The starting design is a 67-residue minibinder set against a bacterial orotate phosphoribosyltransferase, an enzyme of pyrimidine biosynthesis. Nothing here rests on measurement: structures and outcomes alike are computed.

The target sequence: MKNRLAQLLLEKSYREGDFTLSSGRKSDYYFDCKPTALSPEGSYLIGRLFLDMLAGRDVQGVGGMTLGADPLVSSVTVVSWLEKRPLPGFIVRKQSKGYGTNQFLEGLGNFRPGDKVAMLEDVVTTGGTLLKACERVRDAGLEIVAVLAVLDRQEGGRENLAQAGYELSPIFTRADLVAAKAR

The starting binder: QDLSFLSPKQQQLVRVLQEAADAGDVERARRLLAAGADDDDDDYEIVLQVTPRDNGGDRITIIIIIR

The two are predicted to dock like this:
Amino acid sequence: MKNRLAQLLLEKSYREGDFTLSSGRKSDYYFDCKPTALSPEGSYLIGRLFLDMLAGRDVQGVGGMTLGADPLVSSVTVVSWLEKRPLPGFIVRKQSKGYGTNQFLEGLGNFRPGDKVAMLEDVVTTGGTLLKACERVRDAGLEIVAVLAVLDRQEGGRENLAQAGYELSPIFTRADLVAAKAR
Amino acid sequence: QDLSFLSPKQQQLVRVLQEAADAGDVERARRLLAAGADDDDDDYEIVLQVTPRDNGGDRITIIIIIR
């Protein structure tokens, strides 16, 4: 499964070239998870691999920041039902709803206060977006026990997340994709 | 063309990037993007791709992607 996902990512999501990223950093590649995550095989493999990474863990659900995490969360919820280990999902909004408590989360009604959850992300660069999402999830009364990503770009995100107390568990690093391409 | 889906800040950035791209001025386009505010809360990411032309010079493509 992991090797097949690497193939899909290399075909649909990974592009070599002369890029300047939104941070101003030059890069010899660009990565957009969405073409893979929104494909039938890619969505299934991501859901299966994330669920396998959570095997034996005490988790009651998964969630992540819109928009990149939306297909990831949906893939895990569906696959978890098929594998007879049901996990509900939530989505963290970028902007609050403007009403009541817990204004940043969608799907919270399927959870109880104190439920242990895993955070999902498509791509980690610096980890800043993920750290903001984590804060909102904790403010909503959930406990974060795992942080998973499809890709760690190896651009400081692991270190920044670790400083905040989160251990990043990526399916791939950039180095993993480069090694897979060479095969 | 229609940039209304972007924030005013990103609209202005895309406009100046397009001017640099039309002029083939890679270094100016890169400086403009680097000086622009990168904000993880923006709904869109702006990326430049530089592609060599067959006759020399460079094509600059502005890529706008939902974040």

The binder's first strand pairs with a target strand, its L48 and V50 making backbone hydrogen bonds to target T20 and D18. From the binder's second helix, R30 forms a salt bridge with target D18, and L33 rests against target T20 and S22. An acidic binder loop, D38 to D42, reaches target S22, S23, K94, T129 and K132, while the binder's C-terminal end meets target Y30, K34 and L67.

Each mutant is made from the current lead, the best design so far, and compared with it. Edits always name binder residues.

## Mutant 1: L33V

Problem: How does L33V look for binding?

Solution: Poor; predicted binding deteriorates. The helix's leucine lies against target T20 and S22, but valine yields no reliable pose to inspect. It is shorter and less comfortable in a helix, so lost reach or stability may be responsible. The starting design remains the current lead.

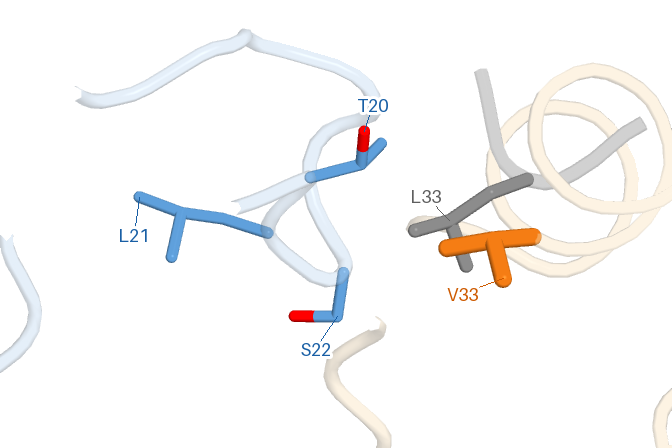
L33V beside target T20, L21 and S22, with the old side chain gray, the new one orange and target residues blue. In every panel, a dashed line is a polar contact in that particular model; the text counts only contacts that most of the models share.

## Mutant 2: L33M

Problem: What is the binding consequence of L33M?

Solution: Enhanced binding is predicted. Methionine still touches target T20 but leaves S22, and binder R30 loses its hydrogen bond and packing with T20. These losses do not explain the gain, though a long, flexible side chain may settle here more easily than leucine or valine. L33M is carried forward.

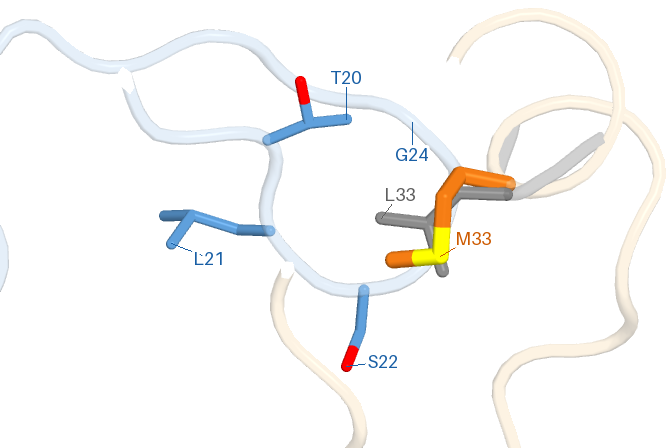
L33M with target T20, L21, S22 and G24.

## Mutant 3: D40E

Problem: Is D40E harmful or helpful to the complex?

Solution: Neither; it is computed to be roughly neutral. Aspartate and glutamate both hydrogen-bond to target T129, suggesting that the binder's loop can absorb the extra methylene. The edit is not kept.

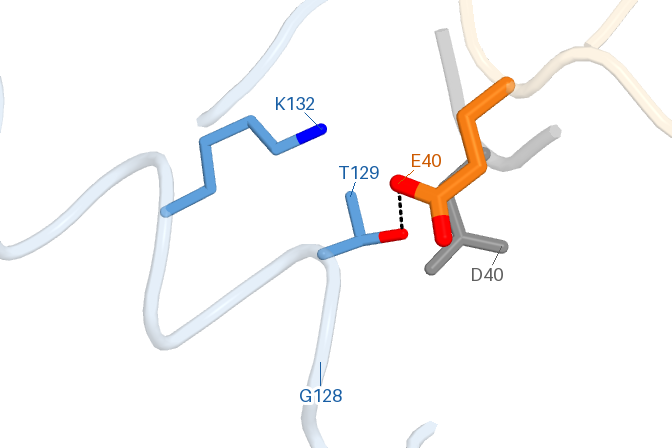
D40E near target G128, T129 and K132.

## Mutant 4: V50T

Problem: Does V50T improve affinity for the target?

Solution: No, expected affinity is about steady. Threonine resembles valine in shape and also suits a strand. It preserves both the backbone hydrogen bond and the packing with target D18, while its hydroxyl finds no new target partner. Valine stays.

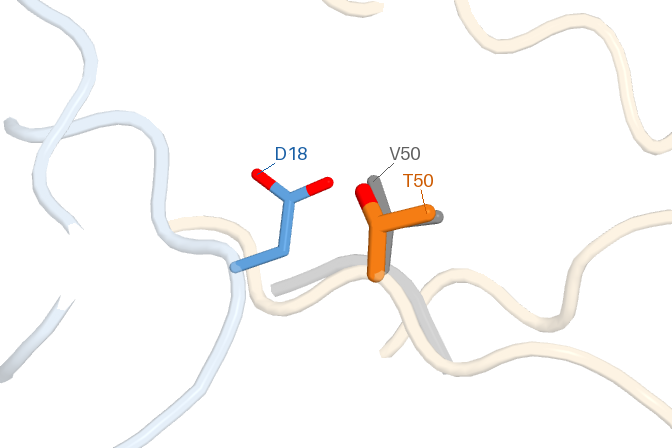
V50T next to target D18.

## Mutant 5: R30Y, M33L and D41L

Problem: How do R30Y, M33L and D41L look together?

Solution: Very poor; predicted binding deteriorates sharply, and the binder cannot be placed with confidence. M33L restores the original leucine beside target T20. The other edits remove the charges behind salt bridges, from binder R30 to target D18 and from binder D41 to target K132. Losing those pairings is a plausible cause, but neither edit is tested alone. All three are discarded.

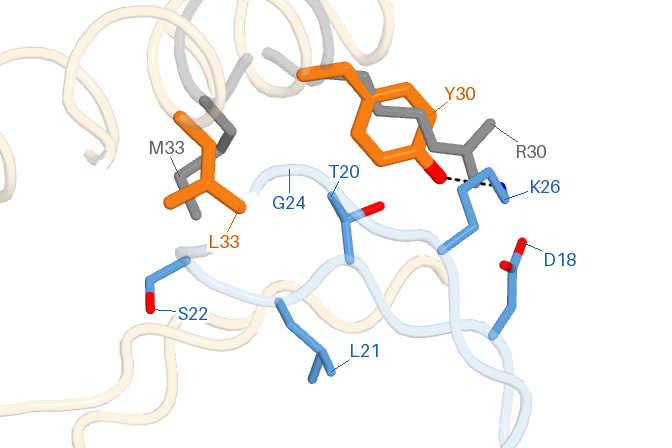
M33L and R30Y with target D18, T20, L21, S22, G24 and K26.

## Mutant 6: D38Q

Problem: What does D38Q mean for binding?

Solution: Greatly enhanced binding, as modelled. The loop's aspartate lies against target S22 and S23, whereas glutamine touches only S22. Elsewhere, binder R67 gains a backbone hydrogen bond to target K94, despite bringing like charges close, and binder D40 loses its hydrogen bond to target T129.

Glutamine removes a charge from a very acidic loop while staying polar, which may help the loop sit beside the target's serine. This mutant becomes the current lead.

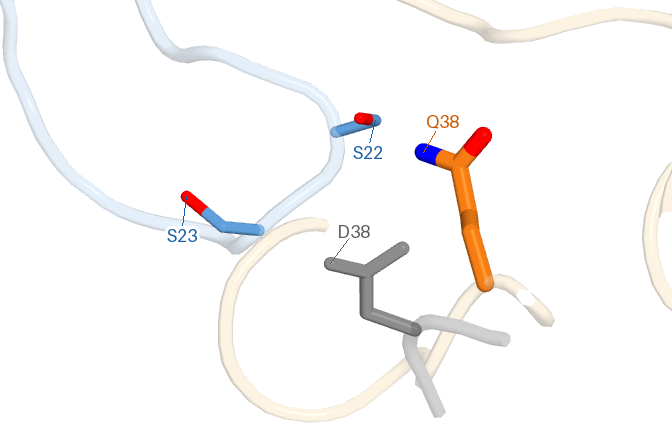
D38Q beside target S22 and S23.

## Mutant 7: I66P

Problem: Does I66P harm or help the complex?

Solution: It is predicted to help. At the end of the binder's second strand, proline keeps the backbone hydrogen bond to target K34 and gives up isoleucine's packing against target K34 and L67. Proline often disrupts strands, but so near the chain's end its rigidity may hold the backbone in a useful shape. I66P is kept.

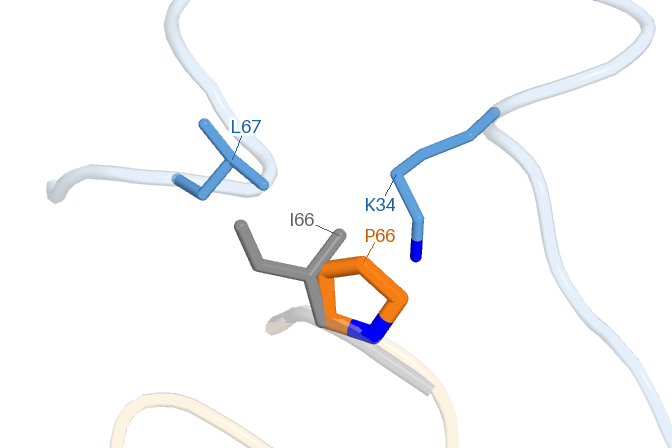
I66P with target K34 and L67.

## Mutant 8: D40E

Problem: With Q38 and P66 now in the binder, does D40E improve affinity?

Solution: No, computed affinity holds roughly steady. Binder D40 now only grazes target K94 and T129, and the longer glutamate recovers the hydrogen bond to T129. An exposed hydrogen bond competes with water, which may be why it earns so little. Aspartate stays.

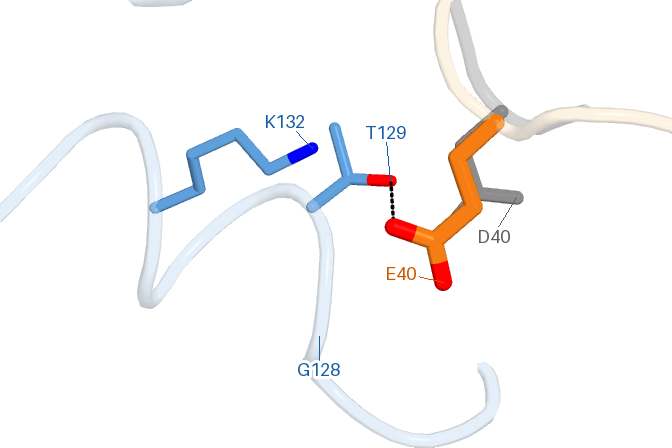
D40E alongside target G128, T129 and K132.

## Mutant 9: Q38L

Problem: What is the outlook for binding with Q38L?

Solution: Poor; modelled binding weakens. Leucine still rests on target S22, and binder E45 and V47 even gain packing against target S22 and F19, respectively. The contacts alone do not account for the drop. Since leucine is also uncharged, glutamine's advantage probably involves its polarity as well. Q38 is retained.

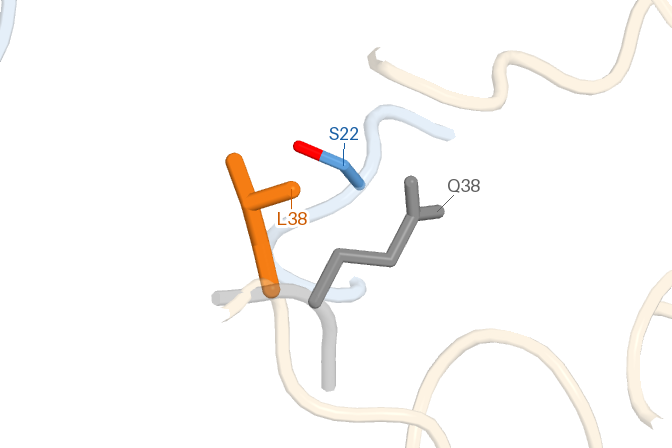
Q38L next to target S22.

## Mutant 10: G36N, L48I and Q49E

Problem: What is the combined consequence of G36N, L48I and Q49E?

Solution: Stronger predicted binding. On the binder's first strand, E49 keeps glutamine's contact with target F19 and adds a salt bridge to target R15. Binder I48 preserves leucine's backbone pairing and packing with target T20, and neighboring V47 gains contact with target F19. Loop position 36 has no consistent target contact before or after.

The salt bridge is the most visible explanation, but no mutant isolates it. All three edits go forward.

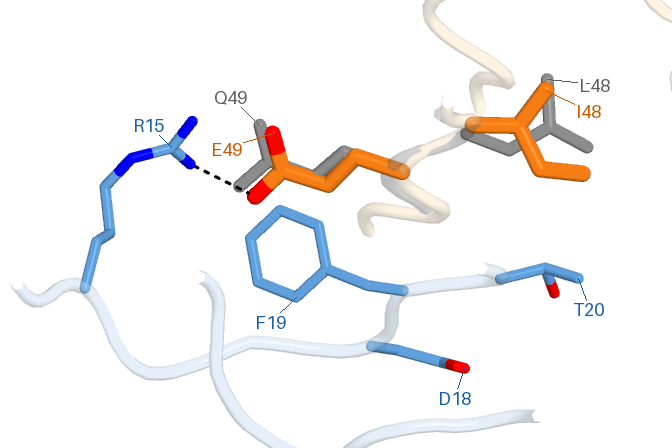
L48I and Q49E with target R15, D18, F19 and T20.

## Mutant 11: D40V, V50N and P66E

Problem: Is the combination of D40V, V50N and P66E harmful or helpful?

Solution: Harmful, according to the prediction. Binder V40 only brushes target T129, much as aspartate does. Binder N50 keeps its contacts with target D18 and adds a hydrogen bond, E66 keeps the backbone bond to target K34 and picks up target L67, and binder D41 gains packing against target K132.

The cost may lie within the binder, since asparagine suits a strand less than valine or threonine, and proline's rigidity is gone. The effects cannot be separated, and none of the edits is kept.

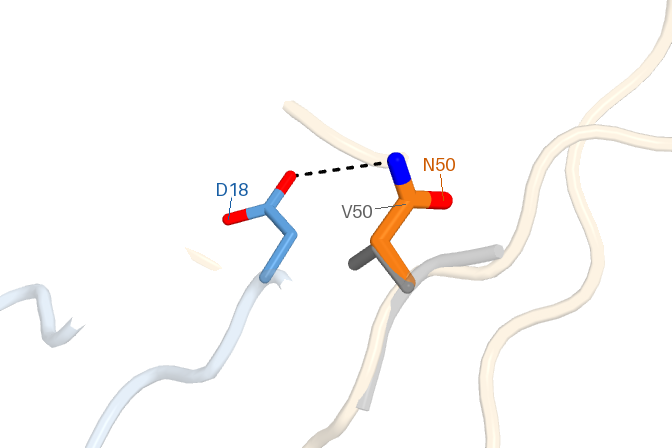
V50N beside target D18.

## Mutant 12: I65N

Problem: Does I65N raise affinity for the target?

Solution: Yes, predicted affinity improves. Isoleucine on the second strand simply leans on target Y30, whereas asparagine hydrogen-bonds to target Y30 and D32. Binder E45 also switches its hydrogen bond from target S22 to Y30. An amide can both donate and accept hydrogen bonds, which likely suits this polar patch. I65N joins the current lead.

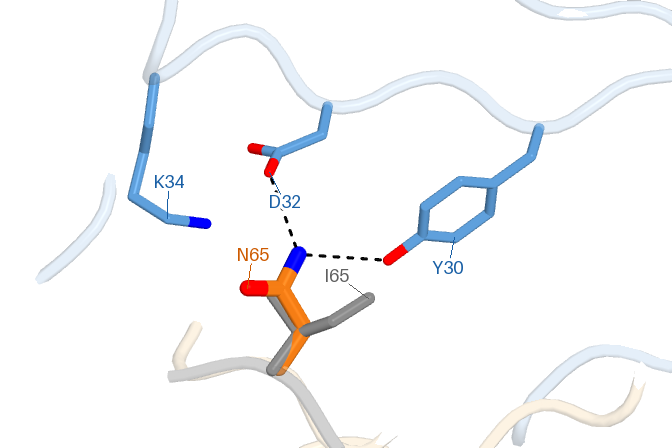
I65N with target Y30, D32 and K34.

## Mutant 13: R30K

Problem: How does R30K look for binding?

Solution: Unremarkable, with computed binding about unchanged. Lysine preserves the helix's salt bridge to target D18 and no longer lies against the like-charged target K26. Reduced repulsion may offset the lost packing, or the salt bridge may be what chiefly matters. Arginine stays.

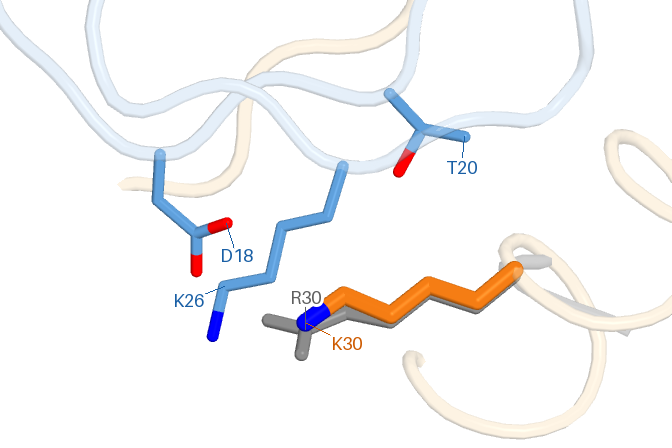
R30K near target D18, T20 and K26.

## Mutant 14: D42S

Problem: What does D42S do to binding?

Solution: Predicted binding is greatly reduced. Binder D42 makes a backbone hydrogen bond to target K94, but serine holds no lasting target contact, and the binder shifts position. The hydrogen bond from binder D40 to target T129, present again in the current lead, also goes. Because the K94 bond uses the backbone, aspartate may act indirectly, through loop shape or attraction to the lysine. D42 is retained.

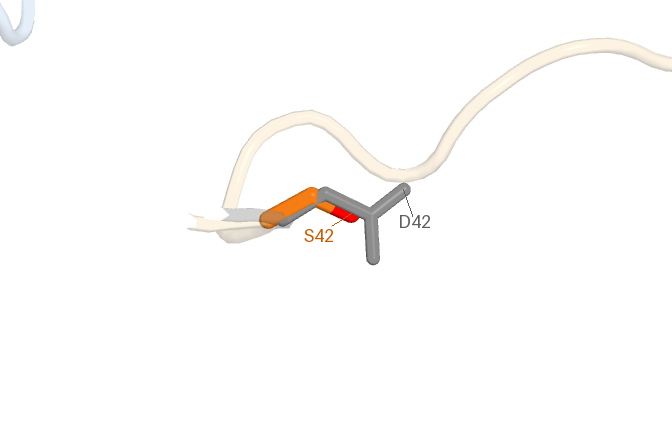
D42S with the old binder laid onto the new pose, and no target residue close enough to draw.

## Mutant 15: F5H, E19V and D42E

Problem: Are F5H, E19V and D42E together harmful or helpful?

Solution: Neither; the modelled effect is roughly neutral. Binder positions 5, in a loop, and 19, in the first helix, make no regular target contact in either form. Glutamate at 42 keeps the backbone bond to target K94 that serine loses. This suggests that charge matters more than exact length, although the accompanying edits could mask an effect. The current lead stands.

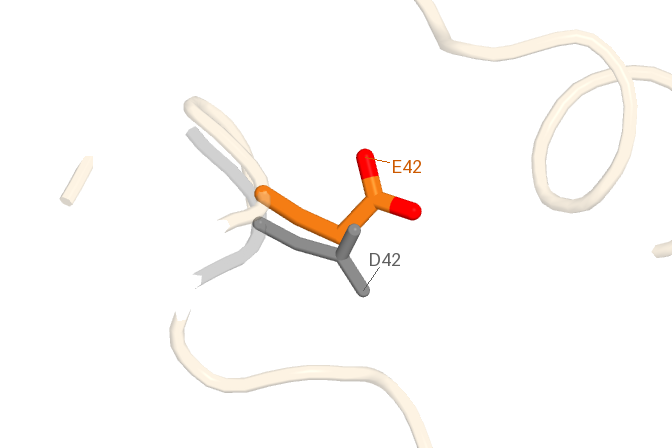
D42E, with no target residue near enough to be shown.

## Mutant 16: E45R

Problem: Does E45R improve the binder's affinity?

Solution: No, expected affinity drops steeply. Glutamate on the first strand hydrogen-bonds to target Y30, and with arginine no trustworthy pose emerges. A bulkier side chain of opposite charge may disrupt the polar network around Y30 or be repelled by the site's lysines. The edit is dropped.

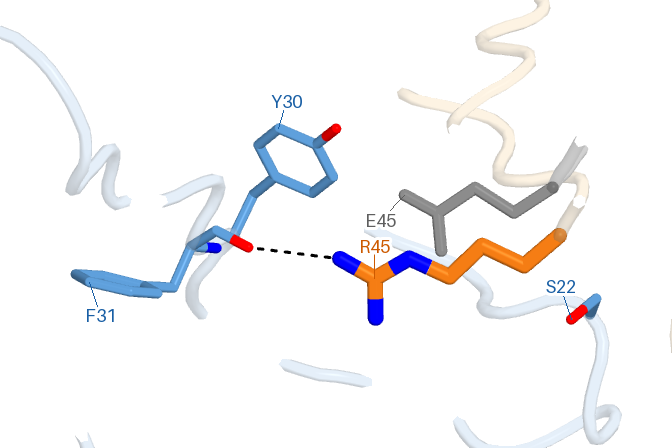
E45R with target S22, Y30 and F31.

## The final design

The best design is mutant 12, carrying L33M, G36N, D38Q, L48I, Q49E, I65N and I66P. It is predicted to bind far better than the start, and its interface is modelled with confidence.

Its sequence: QDLSFLSPKQQQLVRVLQEAADAGDVERARRLMAANAQDDDDDYEIVIEVTPRDNGGDRITIIINPR

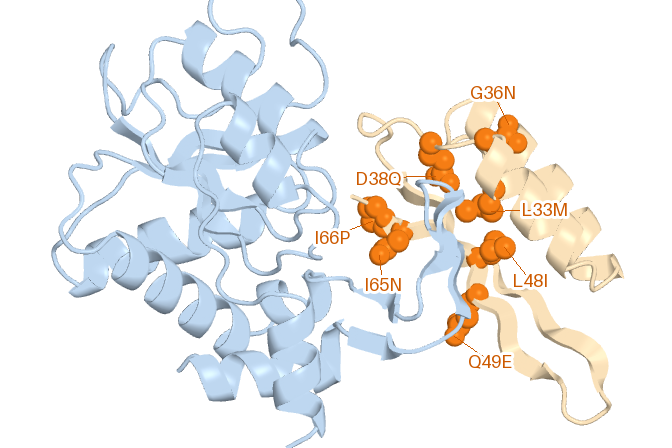
The whole final complex, with the target pale blue, the binder pale orange and side chains that differ from the start as orange spheres.

## What this target wants

The predictions favor a binder strand paired with target D18 to T20 through the backbones of binder positions 48 and 50. Strand-friendly side chains suit these places, with valine or threonine at 50, while binder V47 supplies hydrophobic contact with target F19, L21 and Y30.

Around that strand, they favor complementary charge and polarity. That means arginine or lysine at binder position 30 for target D18, an acid at 42 near target K94, and binder E45 and N65 bonding to target Y30, with N65 also reaching target D32. Binder E49 pairs with target R15, though its benefit is seen only alongside other edits. Methionine is preferred at binder position 33 against target T20, glutamine at 38 beside target S22, and proline at 66 by target K34.

The predictions argue against valine at binder position 33, leucine or aspartate at 38, serine at 42 and arginine at 45, and they suggest caution about removing the charges at 30 and 41 together. Extra contacts alone are an unreliable guide, since some mutants add them and lose predicted affinity, while others shed them and gain it.